User: The target is 2-oxo-4-hydroxy-4-carboxy-5-ureidoimidazoline decarboxylase from Heyndrickxia.

Target sequence: MMLTIHELNQATQDEFVEQLGGIFEHSPWIPKKAAFFRPFSSLDELHRTMVQIVENSGEDLKLALIREHPNLGERIAMSEDSVSEQKGAGLCDLTRDEYEKFKTANAQYMEKFGFPFILAVRGKNKGQIYGAMLARLDNSREEEIETALQQIYQIAYFRLEELFRTSIENERMEDHEFRSAE

Starting minibinder: METRVERVQRLIRRHARRHQHAVEKYNELKDTDPEMARLAFSLIIQSIENLQRSFALLIEAIEEAQ

Backbone model:
Amino acid sequence: MMLTIHELNQATQDEFVEQLGGIFEHSPWIPKKAAFFRPFSSLDELHRTMVQIVENSGEDLKLALIREHPNLGERIAMSEDSVSEQKGAGLCDLTRDEYEKFKTANAQYMEKFGFPFILAVRGKNKGQIYGAMLARLDNSREEEIETALQQIYQIAYFRLEELFRTSIENERMEDHEFRSAE
Amino acid sequence: METRVERVQRLIRRHARRHQHAVEKYNELKDTDPEMARLAFSLIIQSIENLQRSFALLIEAIEEAQ
């Protein structure tokens, strides 16, 4: 079902939370708090408010949010093992050496940080994903928590866009020029 | 047809209304729900930052129109 920002502003708290329940993995506390700050005038304001709710939370909640997400590096490394059963677009193109590199980098990431590797993958190829894994291995733990959260925020934005595609497209046409400058 | 200056002015008004709304929420919460009041305060700060960026955009739009 397509939703508009106006409809969300008019919804009950329970409806608001239910409609936004898939934006952040298993984290209904985020839309519960966001509902209090209605009305929102755009997807961007809703997204910024939800991001600020996470930013304003303690480290324990931030780590819990990160740990709710699937480990992307592990999923990519496992895709070679499933090739004969389910050929996904683009996943069958990894060489054996590439699979081993992903597996090794993922193991190093998990050993160093103790939480899953999270990356917003829309528009990225596997070389870019591997490069991101390597670059992020150089982060401190505190830097990587922030980086993982930024990826979660981007995933959340993509999910909001998908949820509100028709309404978001109309609001984006009105505000597009200004959003890219911010 | 709306000019770039007019579009940025509309953006400024939106951020100003968002700022006012966050202040109202802070005042509602400050004596009853400190956690939500801190969140409202962070939204006040965010709206100020957005206003500052929007003023920079306004200056650019005015210079471009000349």

All structures and binding effects here are computed predictions, not measurements.

I'm worried R7M+K25A in the binder might wreck binding. Should I be?

Expert: Yes, binding is predicted to worsen. Binder R7 forms a salt bridge with target E177 and rests against F178, while methionine does neither. A25 still touches target F37 but loses the lysine's contact with F36, including a backbone hydrogen bond. Either replacement could be responsible.

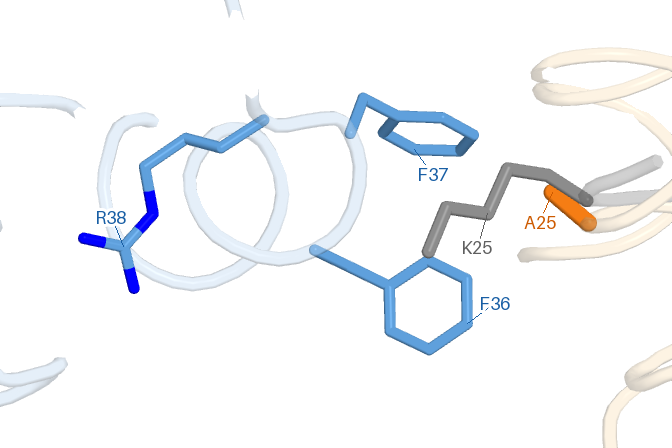
K25A beside target F36, F37 and R38, with the old side chain gray, the new one orange and target residues blue. Only one of the repeated predictions is pictured each time, with dashes for its possible hydrogen bonds; the text follows the consensus of the predictions, so the two can differ.

User: Is R7Y+E35D predicted to improve on the working design?

Expert: No, it is roughly equal, so the starting design stays. Y7 only grazes target A181, and the salt bridges to target E177 and K33 both disappear, suggesting that neither is essential.

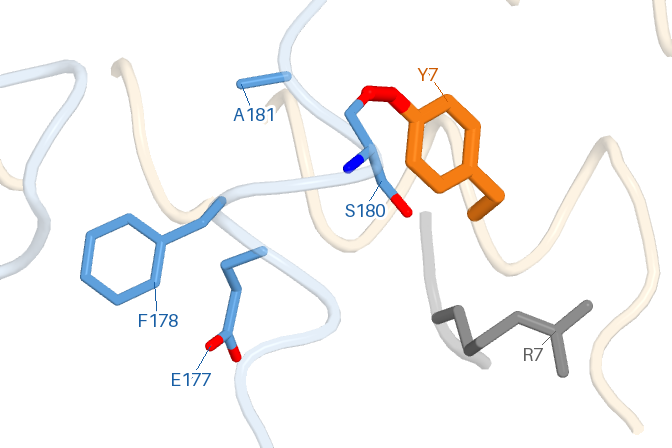
R7Y with target E177, F178 and A181.

User: Does the R18N+E35K mutant bind less or more avidly?

Expert: Far less avidly, by prediction. Binder R18 hydrogen-bonds to the target backbone at F37 and P39, and binder E35 pairs with target K33. A lysine might repel K33, but the mutant cannot be placed reliably, so the cause stays open.

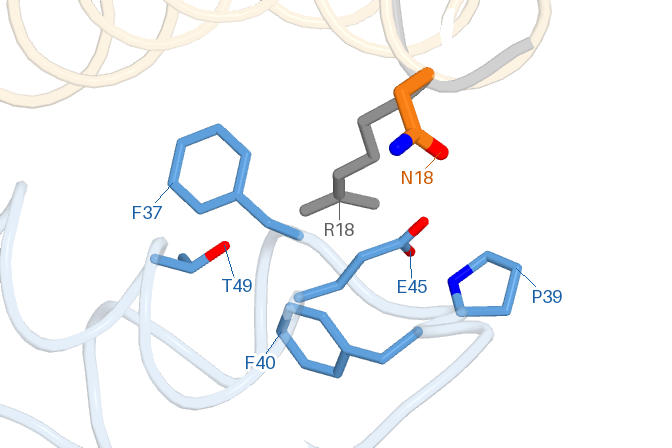
R18N laid onto the earlier design's pose, near target F37, P39 and E45.

User: Should I worry that L39E might hurt binding?

Expert: Yes, predicted binding is weaker. L39, on the binder's second helix, nestles against target F37, Q52 and I53. The mutant's position is uncertain, but a charge probably suits this largely hydrophobic patch poorly.

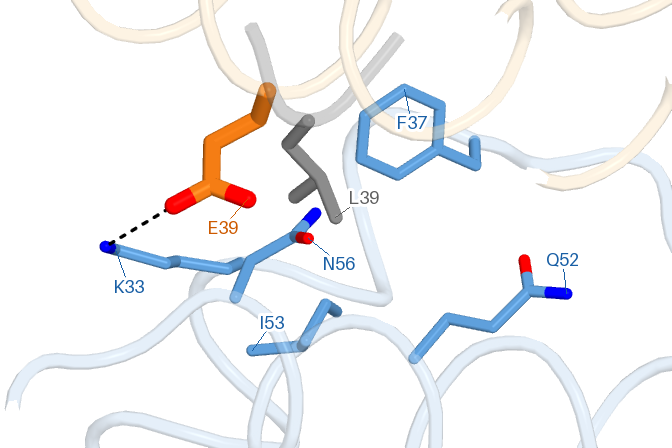
L39E among target F37, Q52 and I53.

User: Would M36V be an improvement?

Expert: No, it is a predicted step backward. Binder M36 spans target K33, F36 and F37, whereas valine reaches only the two rings. Neighboring contacts rearrange too, with binder L43 losing target T49. The longer, flexible side chain seems to fit better.

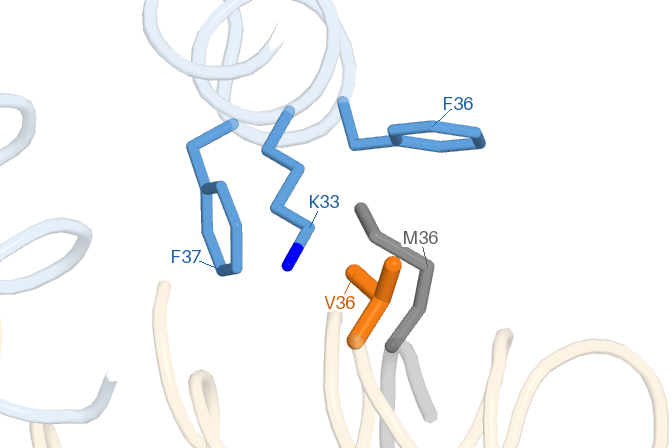
M36V facing target K33, F36 and F37.

User: Does K25M bind less or more tightly than the working design?

Expert: Less tightly, as modelled. K25, on the binder's first helix, lies against target F36 and F37 and hydrogen-bonds to the F36 backbone. Methionine cannot donate that bond, a plausible cause, although no dependable arrangement emerges for the mutant.

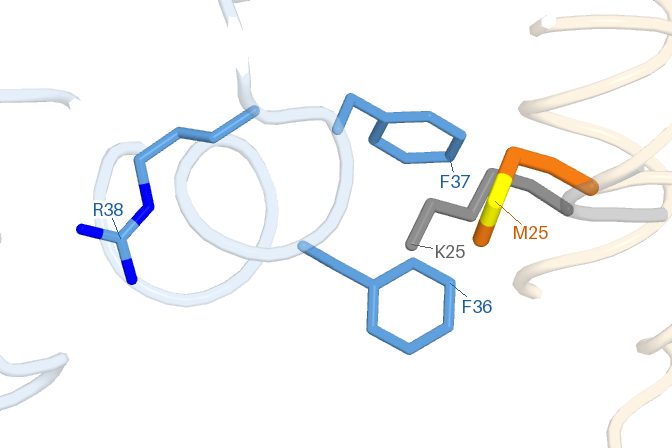
K25M next to target F36, F37 and R38.

User: Is there reason to fear that Q46M damages binding?

Expert: No, it is predicted to leave binding about the same. The binder trades a hydrogen bond to target Q52 for nonpolar contact with R48 and Q52, perhaps an even exchange. The replacement is not kept.

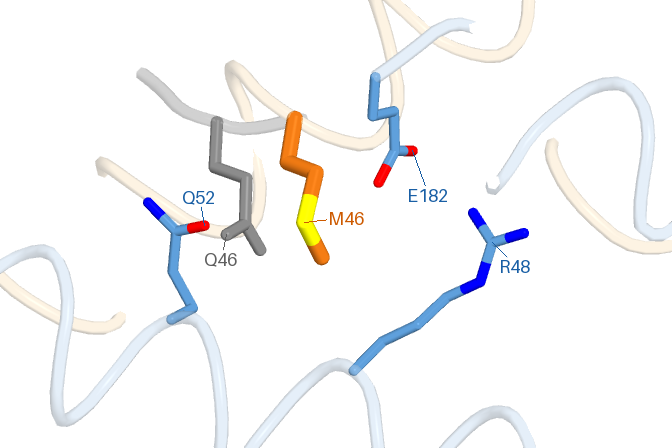
Q46M with target R48, Q52 and E182.

User: Is R18E expected to improve on the working design?

Expert: Yes, it is a large predicted improvement, and this mutant becomes the working design. The arginine's hydrogen bonds to the target backbone at F37 and P39 give way to a salt bridge with target R48, which apparently outweighs having the target's negative E45 close by. The binder also shifts: its H21 and K25 gain hydrogen bonds to the backbone of target P39 and R38, respectively, and its S42 gains one to target N56, while some contact with target F36 is lost.

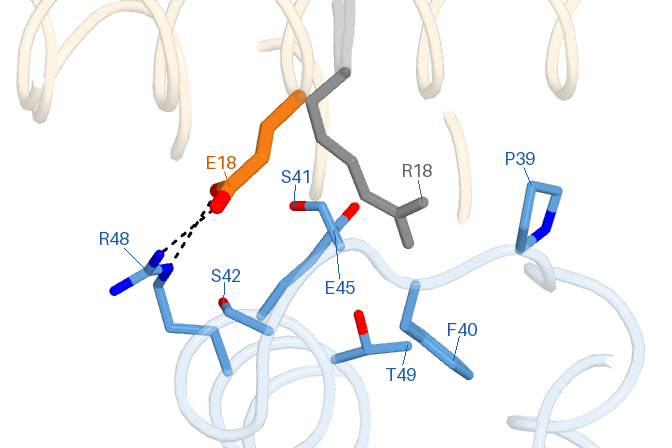
R18E near target P39, E45 and R48.

User: Does adding H21M make binding less or more avid?

Expert: Much less avid, in the prediction. Binder H21 hydrogen-bonds to the target backbone at F37 and P39. The mutant has no trustworthy placement, but methionine's lack of a side-chain donor is a likely reason.

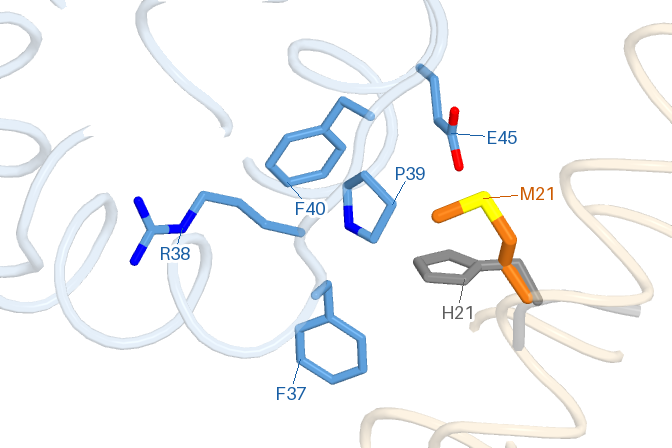
H21M laid onto the earlier design's pose, beside target F37, R38 and P39.

User: I'm worried E18K might spoil binding. Should I be?

Expert: Yes, binding is predicted to worsen sharply. Lysine pairs with target E45 in place of R48, and the binder moves, losing the hydrogen bonds from its H21 to target P39 and its K25 to target R38. Which partner a salt bridge engages seems to matter more than simply having one.

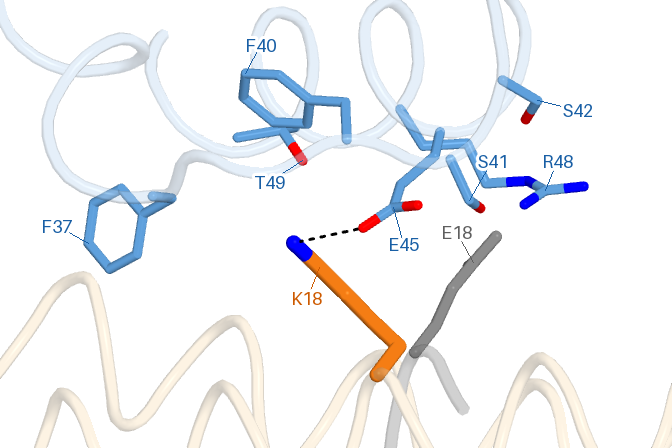
E18K with target E45, R48 and T49.

User: Does E18A+L43Y come out ahead of the working design?

Expert: No, it is predicted to fall far behind. Alanine cannot keep the salt bridge to target R48, and tyrosine may crowd the space binder L43 fills against target F37, T49 and Q52. The modelled complex is too uncertain to apportion blame.

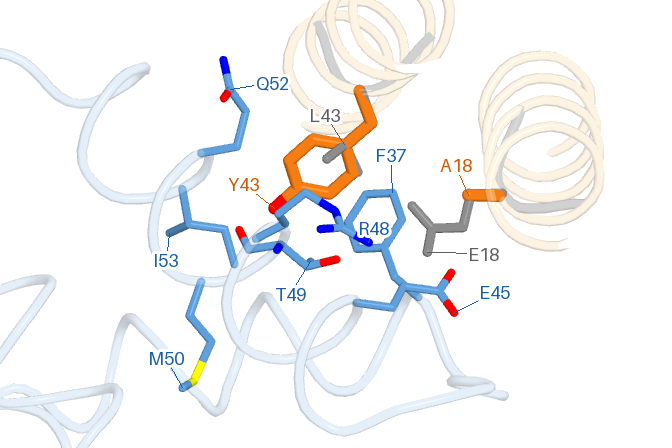
E18A+L43Y laid onto the earlier design's pose, with target F37, R48, T49 and Q52.

User: Does the binder with S42A+E49K hold the target less or more avidly?

Expert: More avidly, by prediction, so both replacements join R18E in the working design. Binder S42 touches target Q52 and hydrogen-bonds to N56, whereas alanine only brushes them. Binder position 49 has no lasting contact before or after. The contacts don't explain the gain, and neither replacement can be credited alone.

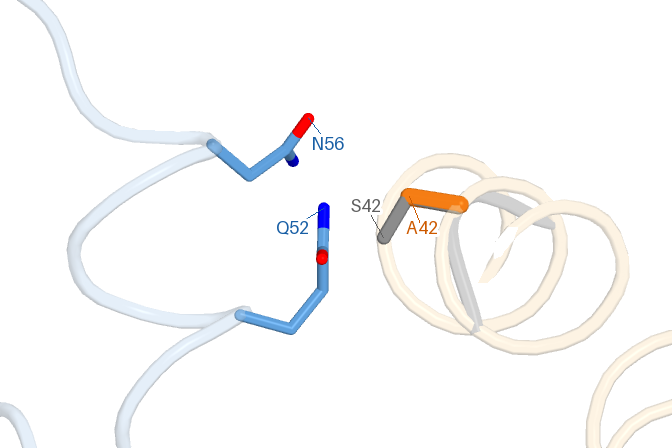
S42A near target Q52 and N56, with the old binder laid onto the new pose.

User: Should I be concerned about L43S+Q46E?

Expert: Yes, predicted binding drops steeply. Binder L43 sits against target F37, T49 and Q52, but serine hardly reaches F37 and Q52. Binder Q46 now leans on target R48, while glutamate merely skims Q52. The salt bridge from binder R17 to target E45 also goes. Lost hydrophobic contact probably contributes, though the replacements are not separated.

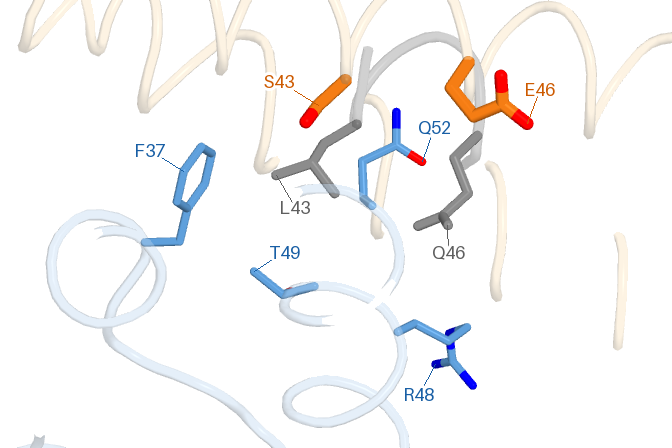
L43S+Q46E facing target F37, R48, T49 and Q52.

User: Would E18R improve the working design?

Expert: No, it is computed to be a large step backward. The restored arginine pairs with target E45 and hydrogen-bonds to target S42, but puts a positive charge beside target R48. As with lysine, engaging E45 appears a poor substitute for pairing with R48.

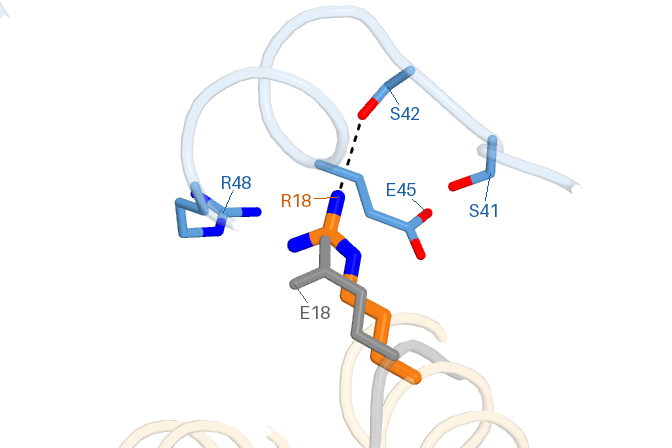
E18R beside target S42, E45 and R48.

User: Does E18N+H21E bind less or more strongly?

Expert: Far less strongly, according to the prediction. The mutant removes both the charge that pairs with target R48 and the histidine that hydrogen-bonds to the target's F37 backbone. Either loss could matter, and its new contacts cannot be established.

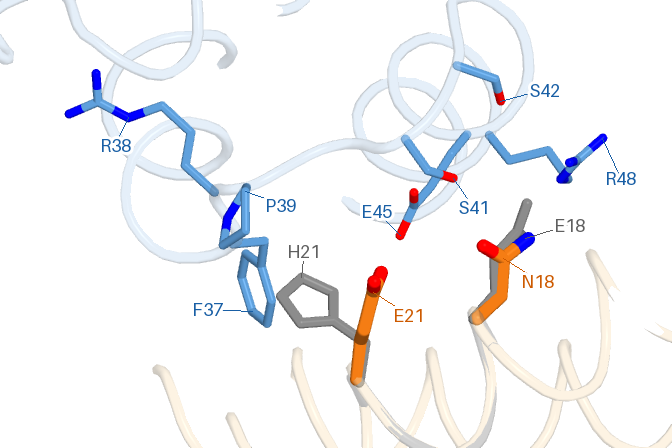
E18N+H21E laid onto the earlier design's pose, near target F37, P39, E45 and R48.

User: Might R14H wreck binding?

Expert: No, predicted binding hardly changes. Binder R14 only grazes target S42 and E171, and histidine makes no consistent contact, so there seems little to lose. Binder R17 also lets go of target E45 without evident cost. The working design stays as it is.

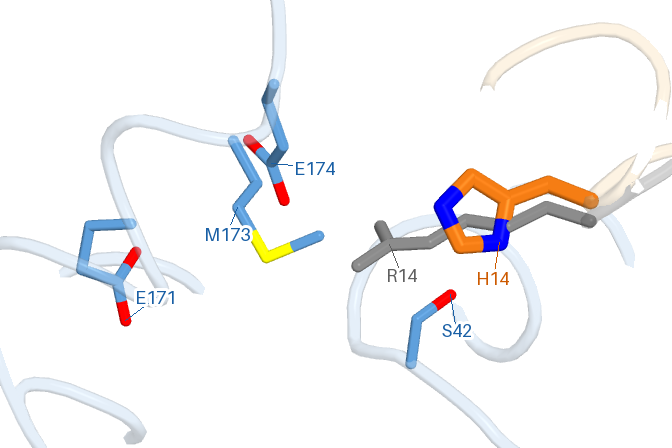
R14H with target S42, E171 and E174.

User: Is R53K an improvement?

Expert: No, it is predicted to be roughly equal and is not kept. Binder R53 lies against target F178 and E182, while lysine has no regular partner, suggesting these contacts add little.

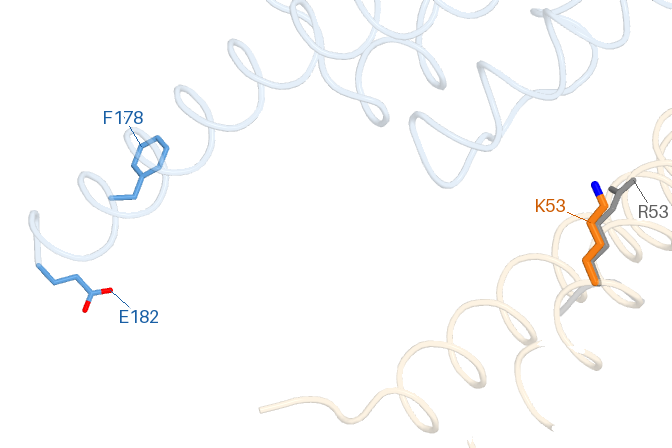
R53K near target F178 and E182.

User: Does H21R+N50R bind less or more avidly than the working design?

Expert: About equally, as modelled, so it is not carried forward. Binder position 21 switches its hydrogen bond from the backbone of target F37 to that of P39 and adds a salt bridge with target E45. Binder position 50 leaves target F178 for the like-charged R48. Gains and losses may cancel.

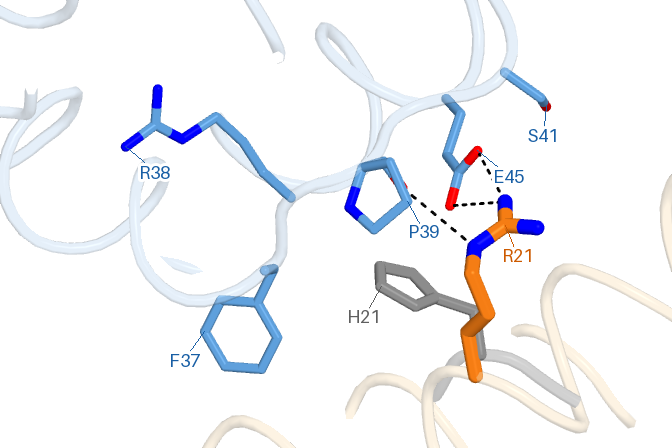
H21R beside target F37, P39 and E45.

User: Which design is best overall, and what does this target want from a binder?

Expert: The best carries R18E+S42A+E49K. It is predicted to bind far better than the start, with a confidently modelled interface.

Final sequence: METRVERVQRLIRRHAREHQHAVEKYNELKDTDPEMARLAFALIIQSIKNLQRSFALLIEAIEEAQ

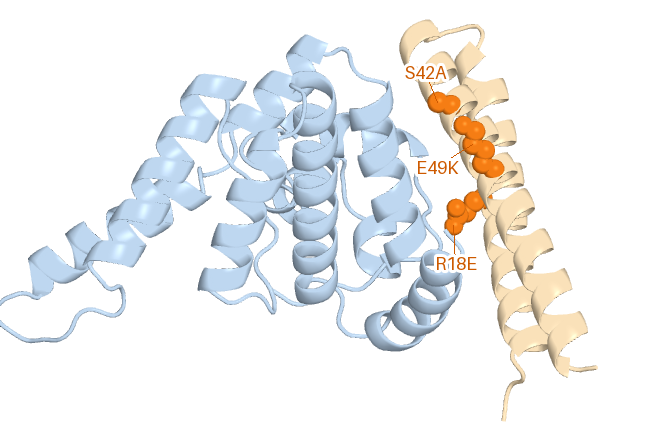
The whole final complex, with the target pale blue, the binder pale orange and side chains that differ from the start as orange spheres.

The predictions favor a hydrophobic patch on the binder's second helix, where M36, L39, A40 and L43 gather around target F37. Shortening M36 to valine or putting glutamate at 39 is unfavorable. Leucine looks safest at 43, although its alternatives appear only in double mutants.

On the first helix, they favor glutamate at 18 to pair with target R48, and strongly disfavor lysine or arginine there. Binder positions 21 and 25 appear to need hydrogen-bond donors for the target backbone from F36 to P39. Histidine and lysine serve, respectively, and methionine is best avoided at both.

Binder A42 and K49 are favored as a pair, for unclear reasons. Binder positions 7, 14, 35, 46, 50 and 53 each tolerate a replacement in at least one mutant, so they seem to offer more freedom than the residues holding target F37, its neighboring backbone and the salt bridge to R48.